# Computational notebook: substitutions in a nanobody against acyl-homoserine-lactone synthase

The target is acyl-homoserine-lactone synthase from Alphaproteobacteria; the sequence shown may be one domain of it.

Target sequence: MISKENAHLHWDALASMHQLRRKVFRERLGWDVSVVNGLELDQFDLPDAHYLVHYAPDGKVNACTRLLPTTGPYLLADVFSGLVEGTPPRAPDVWESTRFCADQESAPANIAAVLMAGMLEFGLFSGFRAYVSVSDIRMEPIMRRAGWNPKRLGGTIETGTDTAAAEWLEVSLAFLARVRDRAGVPGPVIANLDELPSERVAA

Starting nanobody: QVQLVESGGGLVQAGGSLRLSCAASGFTRYFNSMAWYRQAPGKEREWVAAIALRDGETKYADSVKGRFTISRDNAKNTVYLQMNSLKPEDTAVYYCYVFRRSDYWGQGTQVTVSA

Predicted structure:
Amino acid sequence: MISKENAHLHWDALASMHQLRRKVFRERLGWDVSVVNGLELDQFDLPDAHYLVHYAPDGKVNACTRLLPTTGPYLLADVFSGLVEGTPPRAPDVWESTRFCADQESAPANIAAVLMAGMLEFGLFSGFRAYVSVSDIRMEPIMRRAGWNPKRLGGTIETGTDTAAAEWLEVSLAFLARVRDRAGVPGPVIANLDELPSERVAA
Amino acid sequence: QVQLVESGGGLVQAGGSLRLSCAASGFTRYFNSMAWYRQAPGKEREWVAAIALRDGETKYADSVKGRFTISRDNAKNTVYLQMNSLKPEDTAVYYCYVFRRSDYWGQGTQVTVSA
Repeated sequence: MISKENAHLHWDALASMHQLRRKVFRERLGWDVSVVNGLELDQFDLPDAHYLVHYAPDGKVNACTRLLPTTGPYLLADVFSGLVEGTPPRAPDVWESTRFCADQESAPANIAAVLMAGMLEFGLFSGFRAYVSVSDIRMEPIMRRAGWNPKRLGGTIETGTDTAAAEWLEVSLAFLARVRDRAGVPGPVIANLDELPSERVAA
Repeated sequence: QVQLVESGGGLVQAGGSLRLSCAASGFTRYFNSMAWYRQAPGKEREWVAAIALRDGETKYADSVKGRFTISRDNAKNTVYLQMNSLKPEDTAVYYCYVFRRSDYWGQGTQVTVSA
């Protein structure tokens, strides 16, 4: 996990993650995203953003997701509010996952489940009840196969060749147990929770 | 630090009941869930039940649904597992579990169900 509090310890990992995002979203998927000096960034790479990253054996980032508080600007509420029946969530215990991606060449076969286990670990550590995500609907069977249970918050929209929906992803020990079992991981996947400030419970 | 202590295990005949307790200390107000696992001899540890301490939502493994009930007493920082209609295959060491920065396990309490 990387946040503003420990970014000075993980500068190379942040740069590698933004290069991975360029490779996946600009080059592979053809999204209309901003790239500056080989790095993909957008308006939601805010000071309070947290980054879950996975390292290849060479130390480069080969998978990631961005986690945003829903108490500030976030993608679903600010860009895709039409995907929600009613009002998009705004609560200190609900965060948004965006930029969920992996390098197809170097990431292990179970990488989606490993990242989801990490999201569940961070959510339990932080006292979250759920994540929200704007995802292509093709992610729904992937999340279910990994052991999570996405629930749509409304309808869908067509975005070029993709169909987007807003997903609700419950945080629980039951889902952590299921996702770990299906990923084949026996224990914690986040190595550095001790680098973050005291649990949100204590802060 | 988080400390978990299980109690209430014992020997019981098939069809009988037991109530397990897990007393937790070192909680903060954002400690949001607790679970029970069990491990039978020669088998992997398996998840049994979970409760979200914030809202009391419960989840169960299919093998125990309708027979086991997880509950909480927030005043005592204690979680219970009520085990009814016990079967010999429920024989195991039962562990209390939480996730904070890492996995935290209790010492376990033995449950033995005789035929």

Every structure and every outcome below was computed, not measured: the effect of each substitution was read from how favorably a structure prediction model rated the interface. Residues are numbered sequentially along each chain, not by an antibody scheme.

## Round 1: S33L and E57F

Here S33L together with E57F was predicted to lower binding by a wide margin, and the starting design stayed in place. In that design the binder's S33, in CDR1, packed against the target's L173, while E57, in CDR2, sat near the target's E170, a pairing of two negative charges. F57 would have removed that repulsion, yet the pair gave no reliable placement on the target. Leucine's extra bulk at 33 may have been the trouble, but the two substitutions were not separated.

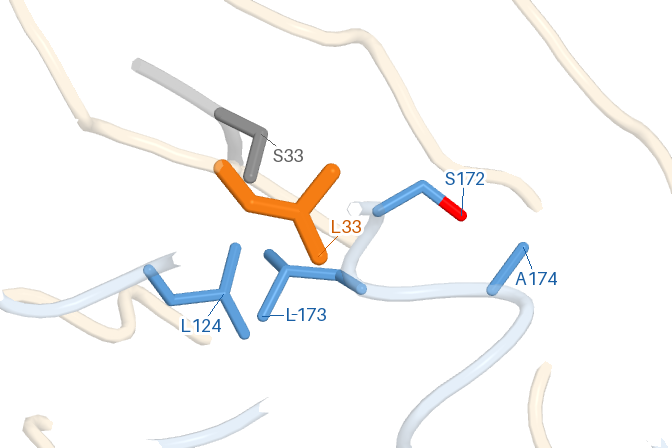
S33L on the binder, old side chain gray and new one orange, with the target's L173, A174 and L124 in blue; the variant is laid onto the earlier design's pose. Here and below, any dashes link polar atoms that lie close in one sampled model; only those that persist from model to model count as bonds in the text.

## Round 2: F99Y

F99Y probably impaired binding, and the predicted drop was large, so F99 was kept. This CDR3 residue sat among the target's E121, L124, L176, P188 and L193, a mostly greasy set of neighbors. Tyrosine keeps the aromatic ring and adds a polar hydroxyl, which may have come at a cost in that setting. With the binding pose no longer dependable, the contacts could not settle the matter.

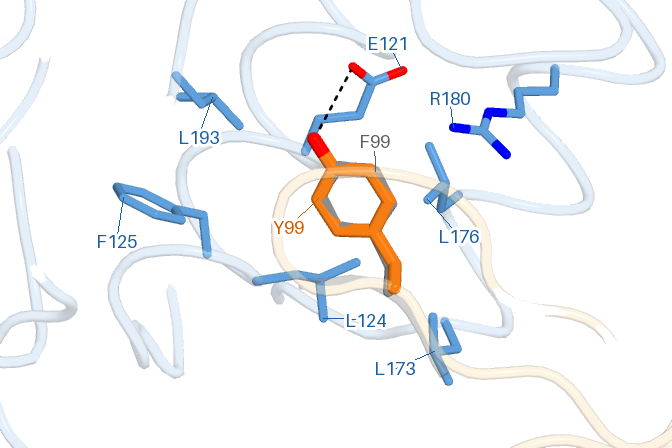
F99Y on the binder, with the target's E121, L124, L176 and L193 among the residues drawn.

## Round 3: R100Y

Introducing R100Y into the binder was predicted to raise its affinity for the target, a plain gain, and the substitution was carried forward. R100, in CDR3, had made only slight contact with the target's F125 and L193. Y100 packed properly against F125, and the neighboring R101 gained a hydrogen bond to the backbone of D194. An aromatic side chain probably suits F125 better than a charged one does.

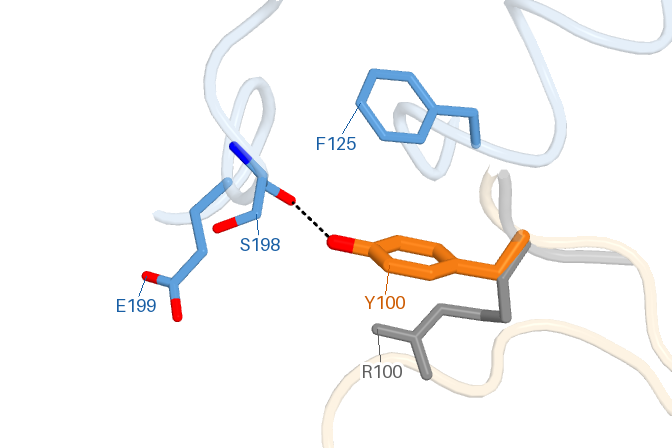
R100Y on the binder, with the target's F125, S198 and E199.

## Round 4: F99H

With F99H, the predicted hold of the binder on the target loosened greatly, and the best design so far kept F99. That phenylalanine was still packed against the target's E121, L124, L176 and L193. Histidine is also aromatic, but it is smaller and more polar, so it probably offered less to the three leucines. No trustworthy pose came with it.

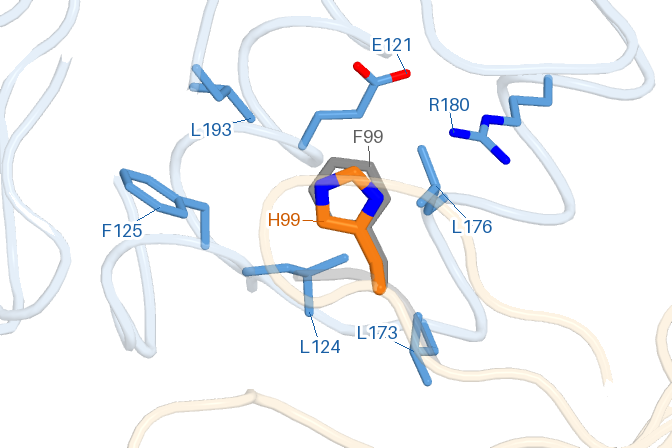
F99H on the binder, with the target's E121, L124, L176 and L193 among the residues drawn; the variant is laid onto the earlier design's pose.

## Round 5: F99M and Y100R

Scoring of F99M with Y100R against the target placed the pair far below the best design so far, by prediction, and neither was kept. Y100R undid the gain of round 3, giving up the packing on the target's F125. F99M kept a greasy side chain but lost the ring that had met E121 and the leucines around it. Either loss could have contributed, and this round cannot divide the blame.

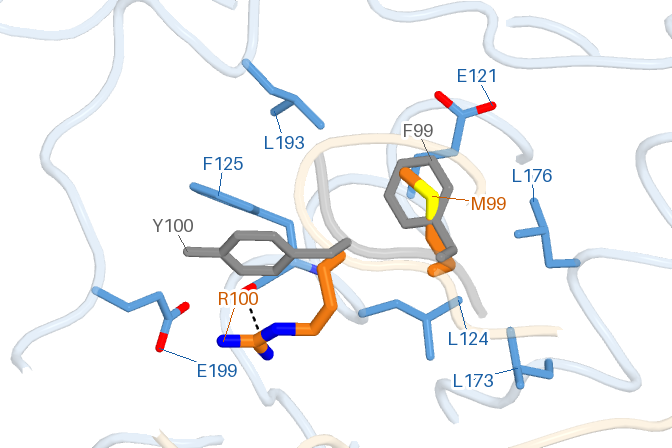
F99M and Y100R on the binder, with the target's E121, L124, F125, L176 and L193 among the residues drawn.

## Round 6: A50V

Here A50V was predicted to lower binding sharply, and alanine stayed. A50, in CDR2, only grazed the target's L173 and A174, so little contact was there to lose. Valine adds just two carbons, yet the predicted placement became unreliable. The likeliest reading is that this spot has little room for a larger side chain, although the contacts do not show a clash.

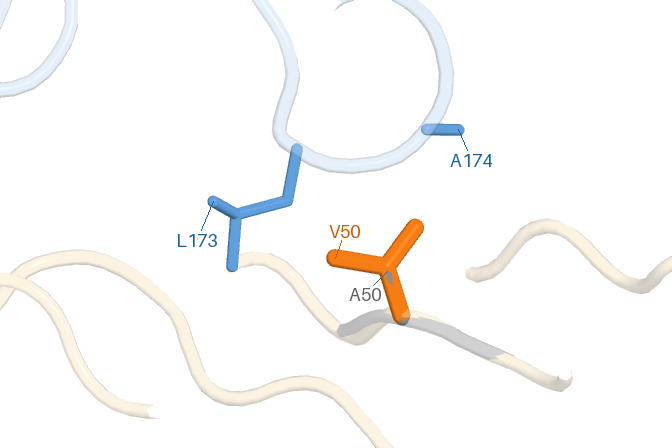
A50V on the binder, with the target's L173 and A174; the variant is laid onto the earlier design's pose.

## Round 7: Y30S and S102L

The pairing of Y30S with S102L probably impaired binding, again by a large predicted margin, and was dropped. Y30, in CDR1, had packed against the target's S198 and E199, and serine is too small to replace that surface. S102, in CDR3, had brushed the target's P188, where leucine would bring more greasy bulk. Which of the two did the damage was left open.

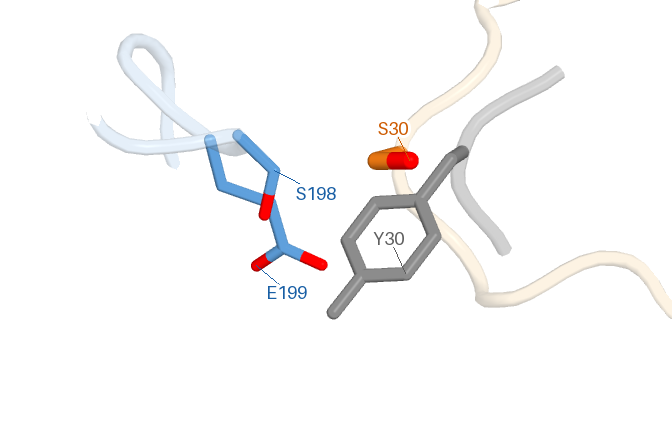
Y30S on the binder, with the target's S198 and E199.

## Round 8: A35F and A50V

Introducing A35F and A50V into the binder was predicted to lower its affinity for the target severely, so both alanines remained. A35, in CDR1, packed against the target's L173, close to where A50 made its light contact. A50V had already failed alone in round 6, which makes it a sufficient explanation. Phenylalanine at 35 is much larger than alanine and may have added to the crowding, but its own effect is unknown.

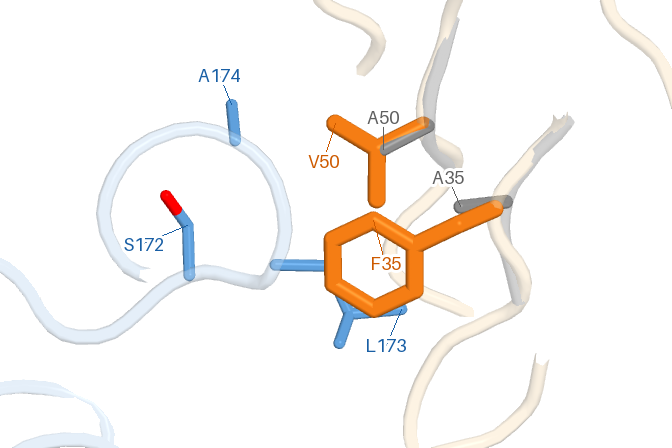
A35F and A50V on the binder, with the target's S172, L173 and A174; the variant is laid onto the earlier design's pose.

## Round 9: A50L and R101H

With A50L and R101H, the predicted hold of the binder on the target loosened by a large margin, and neither was carried forward. R101, in CDR3, had packed on the target's F125, L193 and D194, and had hydrogen-bonded to the backbones of L193, D194 and L196. Histidine is shorter and less reliably charged, so it would probably struggle to replace all this. A50L, though, enlarged a position where valine had already failed, so the loss cannot be pinned on R101H.

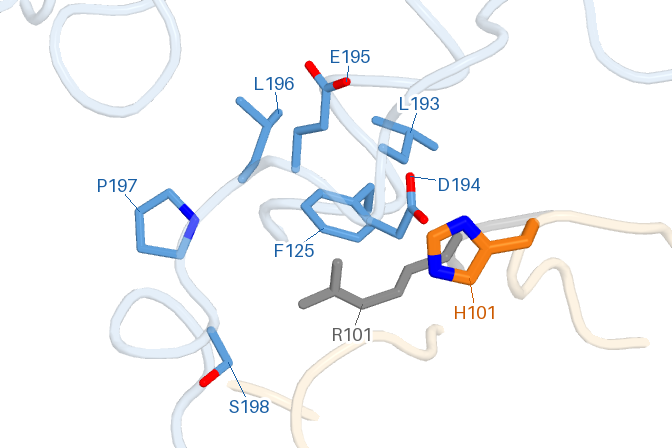
R101H on the binder, with the target's F125, L193, D194 and L196 among the residues drawn.

## Round 10: Y30R and F99Y

Scoring of Y30R with F99Y against the target placed the pair above the best design so far, a plain predicted gain, and both were carried forward. Y99 now hydrogen-bonded to the target's E121 while still packing on E121, L124 and L193. R30 made no steady contact, so the old packing of Y30 on S198 and E199 was given up. Y100's packing on F125 and two of R101's backbone hydrogen bonds, to D194 and L196, went too.

F99Y had failed in round 2, when residue 100 was still arginine and residue 30 still tyrosine. Its value therefore seems to depend on its surroundings, though which change made the difference was not tested.

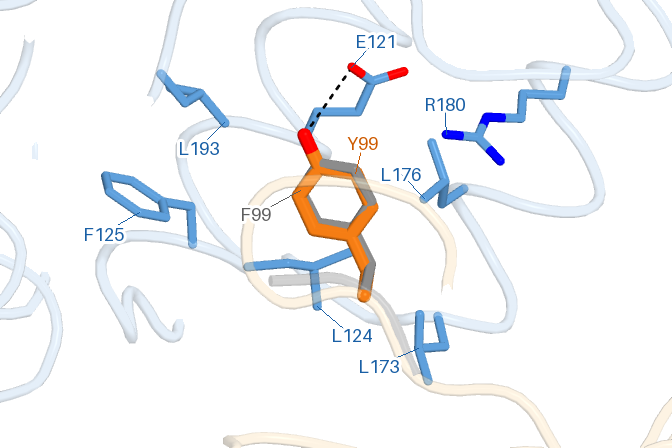
F99Y on the binder, with the target's E121, L124, L176 and L193 among the residues drawn.

## Round 11: Y99F and Y100R

Here Y99F plus Y100R was predicted to lower binding, plainly but less drastically than in the earlier setbacks, and the best design so far was left unchanged. F99 packed on more of the target, regaining L176 and P188, but lost the hydrogen bond to E121. R100 touched F125 and L193 only lightly, much as Y100 now touched F125 and S198. The lost hydrogen bond may have outweighed the added greasy contact, but Y100R was changed at the same time.

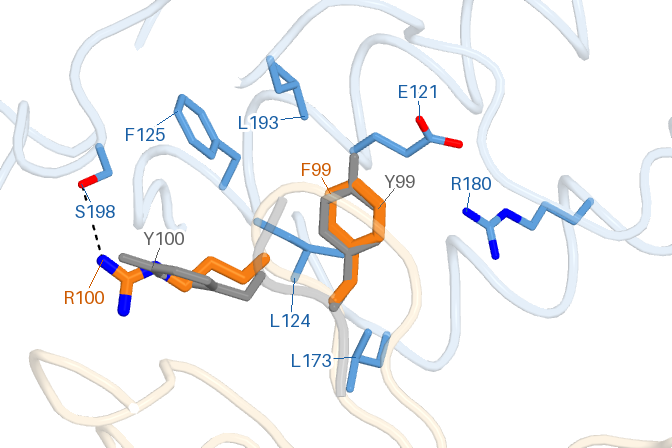
Y99F and Y100R on the binder, with the target's E121, L124, F125, L193 and S198 among the residues drawn.

## Round 12: Y99I

Y99I probably impaired binding, with a large predicted drop, so Y99 was retained. Isoleucine still packed on the target's E121 and L124, but the contact with L193 and the hydrogen bond to E121 were gone. Elsewhere the binder's R29 formed a salt bridge with E199, and R101 regained a hydrogen bond to the backbone of L196. Those gains did not make up for losing an aromatic, hydrogen-bonding side chain, which is the probable reason for the drop.

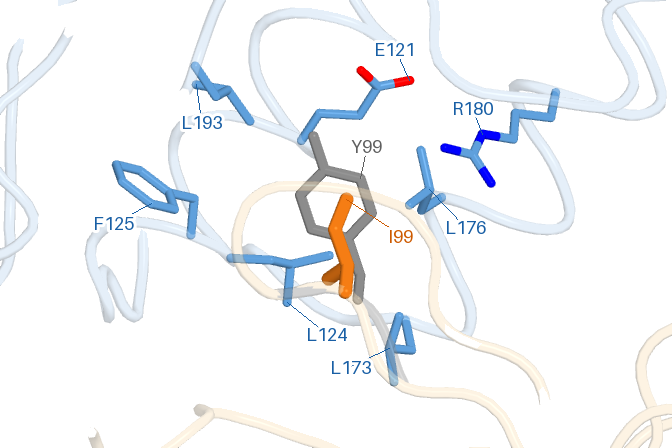
Y99I on the binder, with the target's E121, L124, L176 and L193 among the residues drawn.

## Round 13: Y99Q

Introducing Y99Q into the binder was predicted to lower its affinity for the target heavily, and it was set aside. Glutamine can form hydrogen bonds, so in principle it could still have answered E121. It has no ring, however, and is a poor partner for L124 and L193. Polarity alone was probably not enough here.

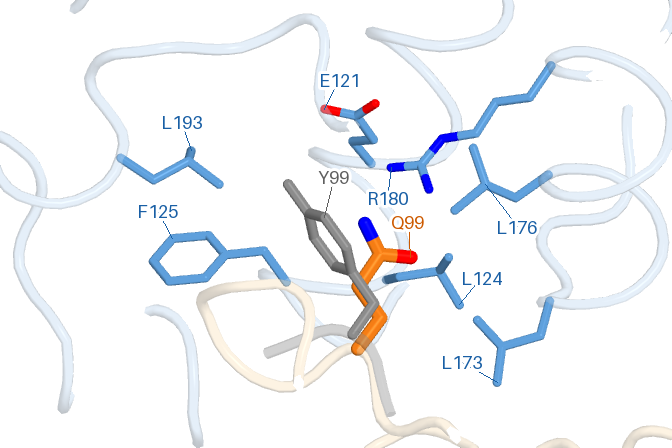
Y99Q on the binder, with the target's E121, L124 and L193 among the residues drawn; the variant is laid onto the earlier design's pose.

## Round 14: Y99H and D103R

With Y99H and D103R, the predicted hold of the binder on the target loosened greatly, and both were rejected. D103, in CDR3, had formed a salt bridge with the target's R180 and packed on P188. Arginine there sets positive against positive, a likely source of repulsion. Y99H also replaced the tyrosine that met E121, so this round alone could not say which mattered more.

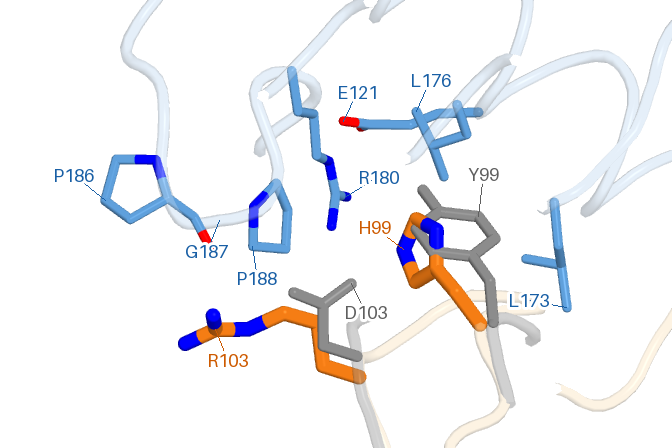
Y99H and D103R on the binder, with the target's E121, R180 and P188 among the residues drawn; the variant is laid onto the earlier design's pose.

## Round 15: F31I and E57D

Scoring of F31I with E57D against the target placed the pair above the best design so far, a plain predicted improvement, and both were carried forward. Neither F31 nor I31 touched the target steadily, and D57 remained a negative charge near E170. The visible gains lay elsewhere in CDR1: R29 packed on S198, and N32 hydrogen-bonded to the backbone of F125. How the two substitutions led to this is not clear from the contacts.

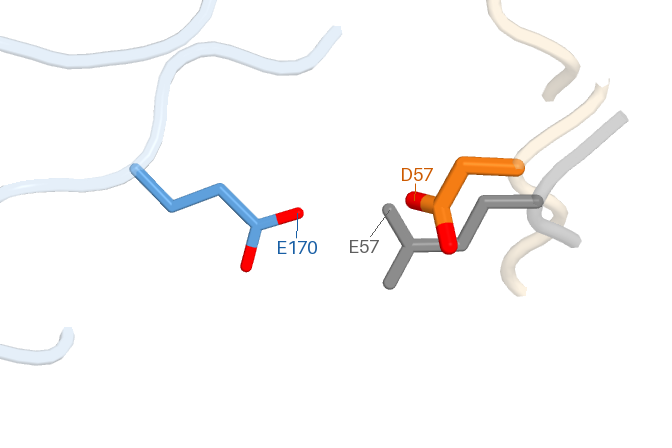
E57D on the binder, with the target's E170.

## Round 16: Y97K

Here Y97K was predicted to lower binding by a wide margin, and tyrosine stayed. Y97, in CDR3, packed on the target's L173 and hydrogen-bonded to R180. Lysine gives up the aromatic ring and brings a positive charge towards a positively charged arginine, which probably explains the loss.

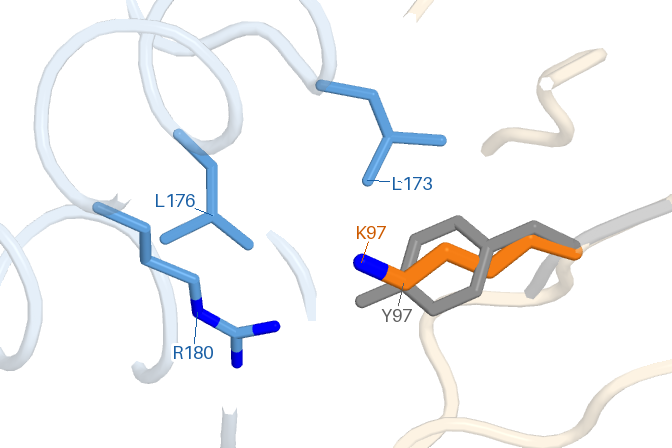
Y97K on the binder, with the target's L173, L176 and R180; the variant is laid onto the earlier design's pose.

## Round 17: S33D and Y100P

The combination of S33D and Y100P probably impaired binding, and strongly so by prediction; neither was kept. S33 still packed on the target's L173, a greasy neighbor that offers nothing to aspartate's charge. Y100 touched F125 and L193 only lightly, but proline would also restrict the CDR3 backbone. Either could be at fault.

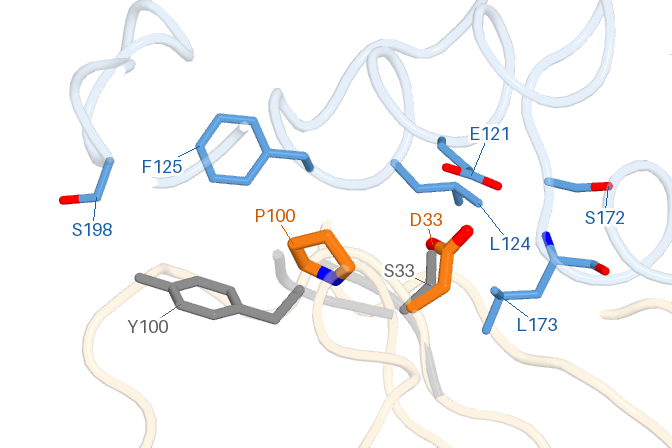
S33D and Y100P on the binder, with the target's L173, F125 and S198 among the residues drawn; the variant is laid onto the earlier design's pose.

## Round 18: D103R

Introducing D103R into the binder was predicted to lower its affinity for the target by a large margin, so D103 was kept. This time the substitution stood alone, without the Y99H of round 14. Swapping the negative partner of the target's R180 for a positive one was enough to undo the predicted pose, most likely through charge repulsion.

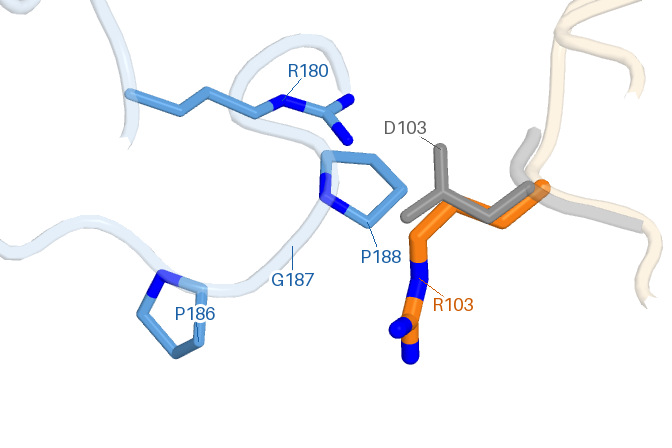
D103R on the binder, with the target's R180, P186, G187 and P188; the variant is laid onto the earlier design's pose.

## The final design

The best design overall was the one from round 15, carrying Y30R, F31I, E57D, F99Y and R100Y. It was predicted to bind far better than the starting design, with a confidently modelled interface.

Final sequence: QVQLVESGGGLVQAGGSLRLSCAASGFTRRINSMAWYRQAPGKEREWVAAIALRDGDTKYADSVKGRFTISRDNAKNTVYLQMNSLKPEDTAVYYCYVYYRSDYWGQGTQVTVSA

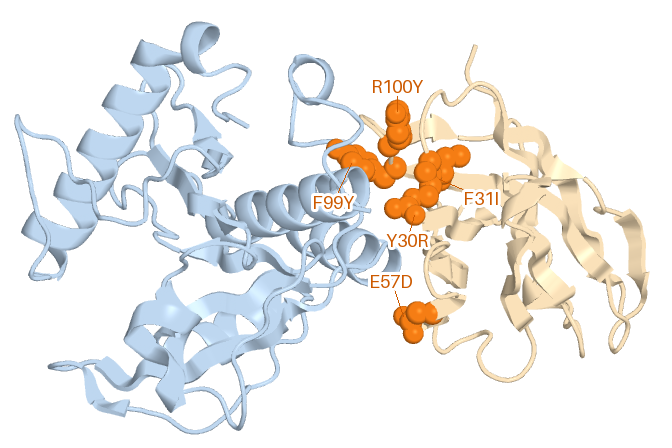
The whole final complex, target pale blue and binder pale orange, with the side chains that differ from the starting design as orange spheres.

## What this target wants from a binder

The predictions favor a CDR3 that combines aromatic rings with well-placed charge. At 99, an aromatic side chain is the safest choice: histidine, methionine, isoleucine and glutamine all fell well short, though histidine and methionine were not each tested alone in every setting. Tyrosine, which can also hydrogen-bond to the target's E121, did best, but only once other positions had changed. At 97, tyrosine suits L173 and R180, and lysine does not. At 103, a negative charge facing R180 is strongly favored, and a positive one should be avoided.

At 100, tyrosine outdid arginine when tested alone. R101 makes extensive contact with F125, L193 and D194 and looks worth keeping, although its one replacement came alongside a change at 50.

Where CDR1 and CDR2 meet L173 and A174, the predictions favor small side chains. Valine at 50 failed alone. Larger or charged residues at 33, and a larger one at 35, appeared only in failing pairs, so caution there is sensible but less certain.

The target's acidic residues invite positive partners: in the final model, K59 pairs with E170 and R54 with D93, though neither was varied. An acidic residue at 57 lies near E170 and looks like a flaw, yet E57D was part of a gain, and E57F was tried only beside S33L. A better residue there remains an open question.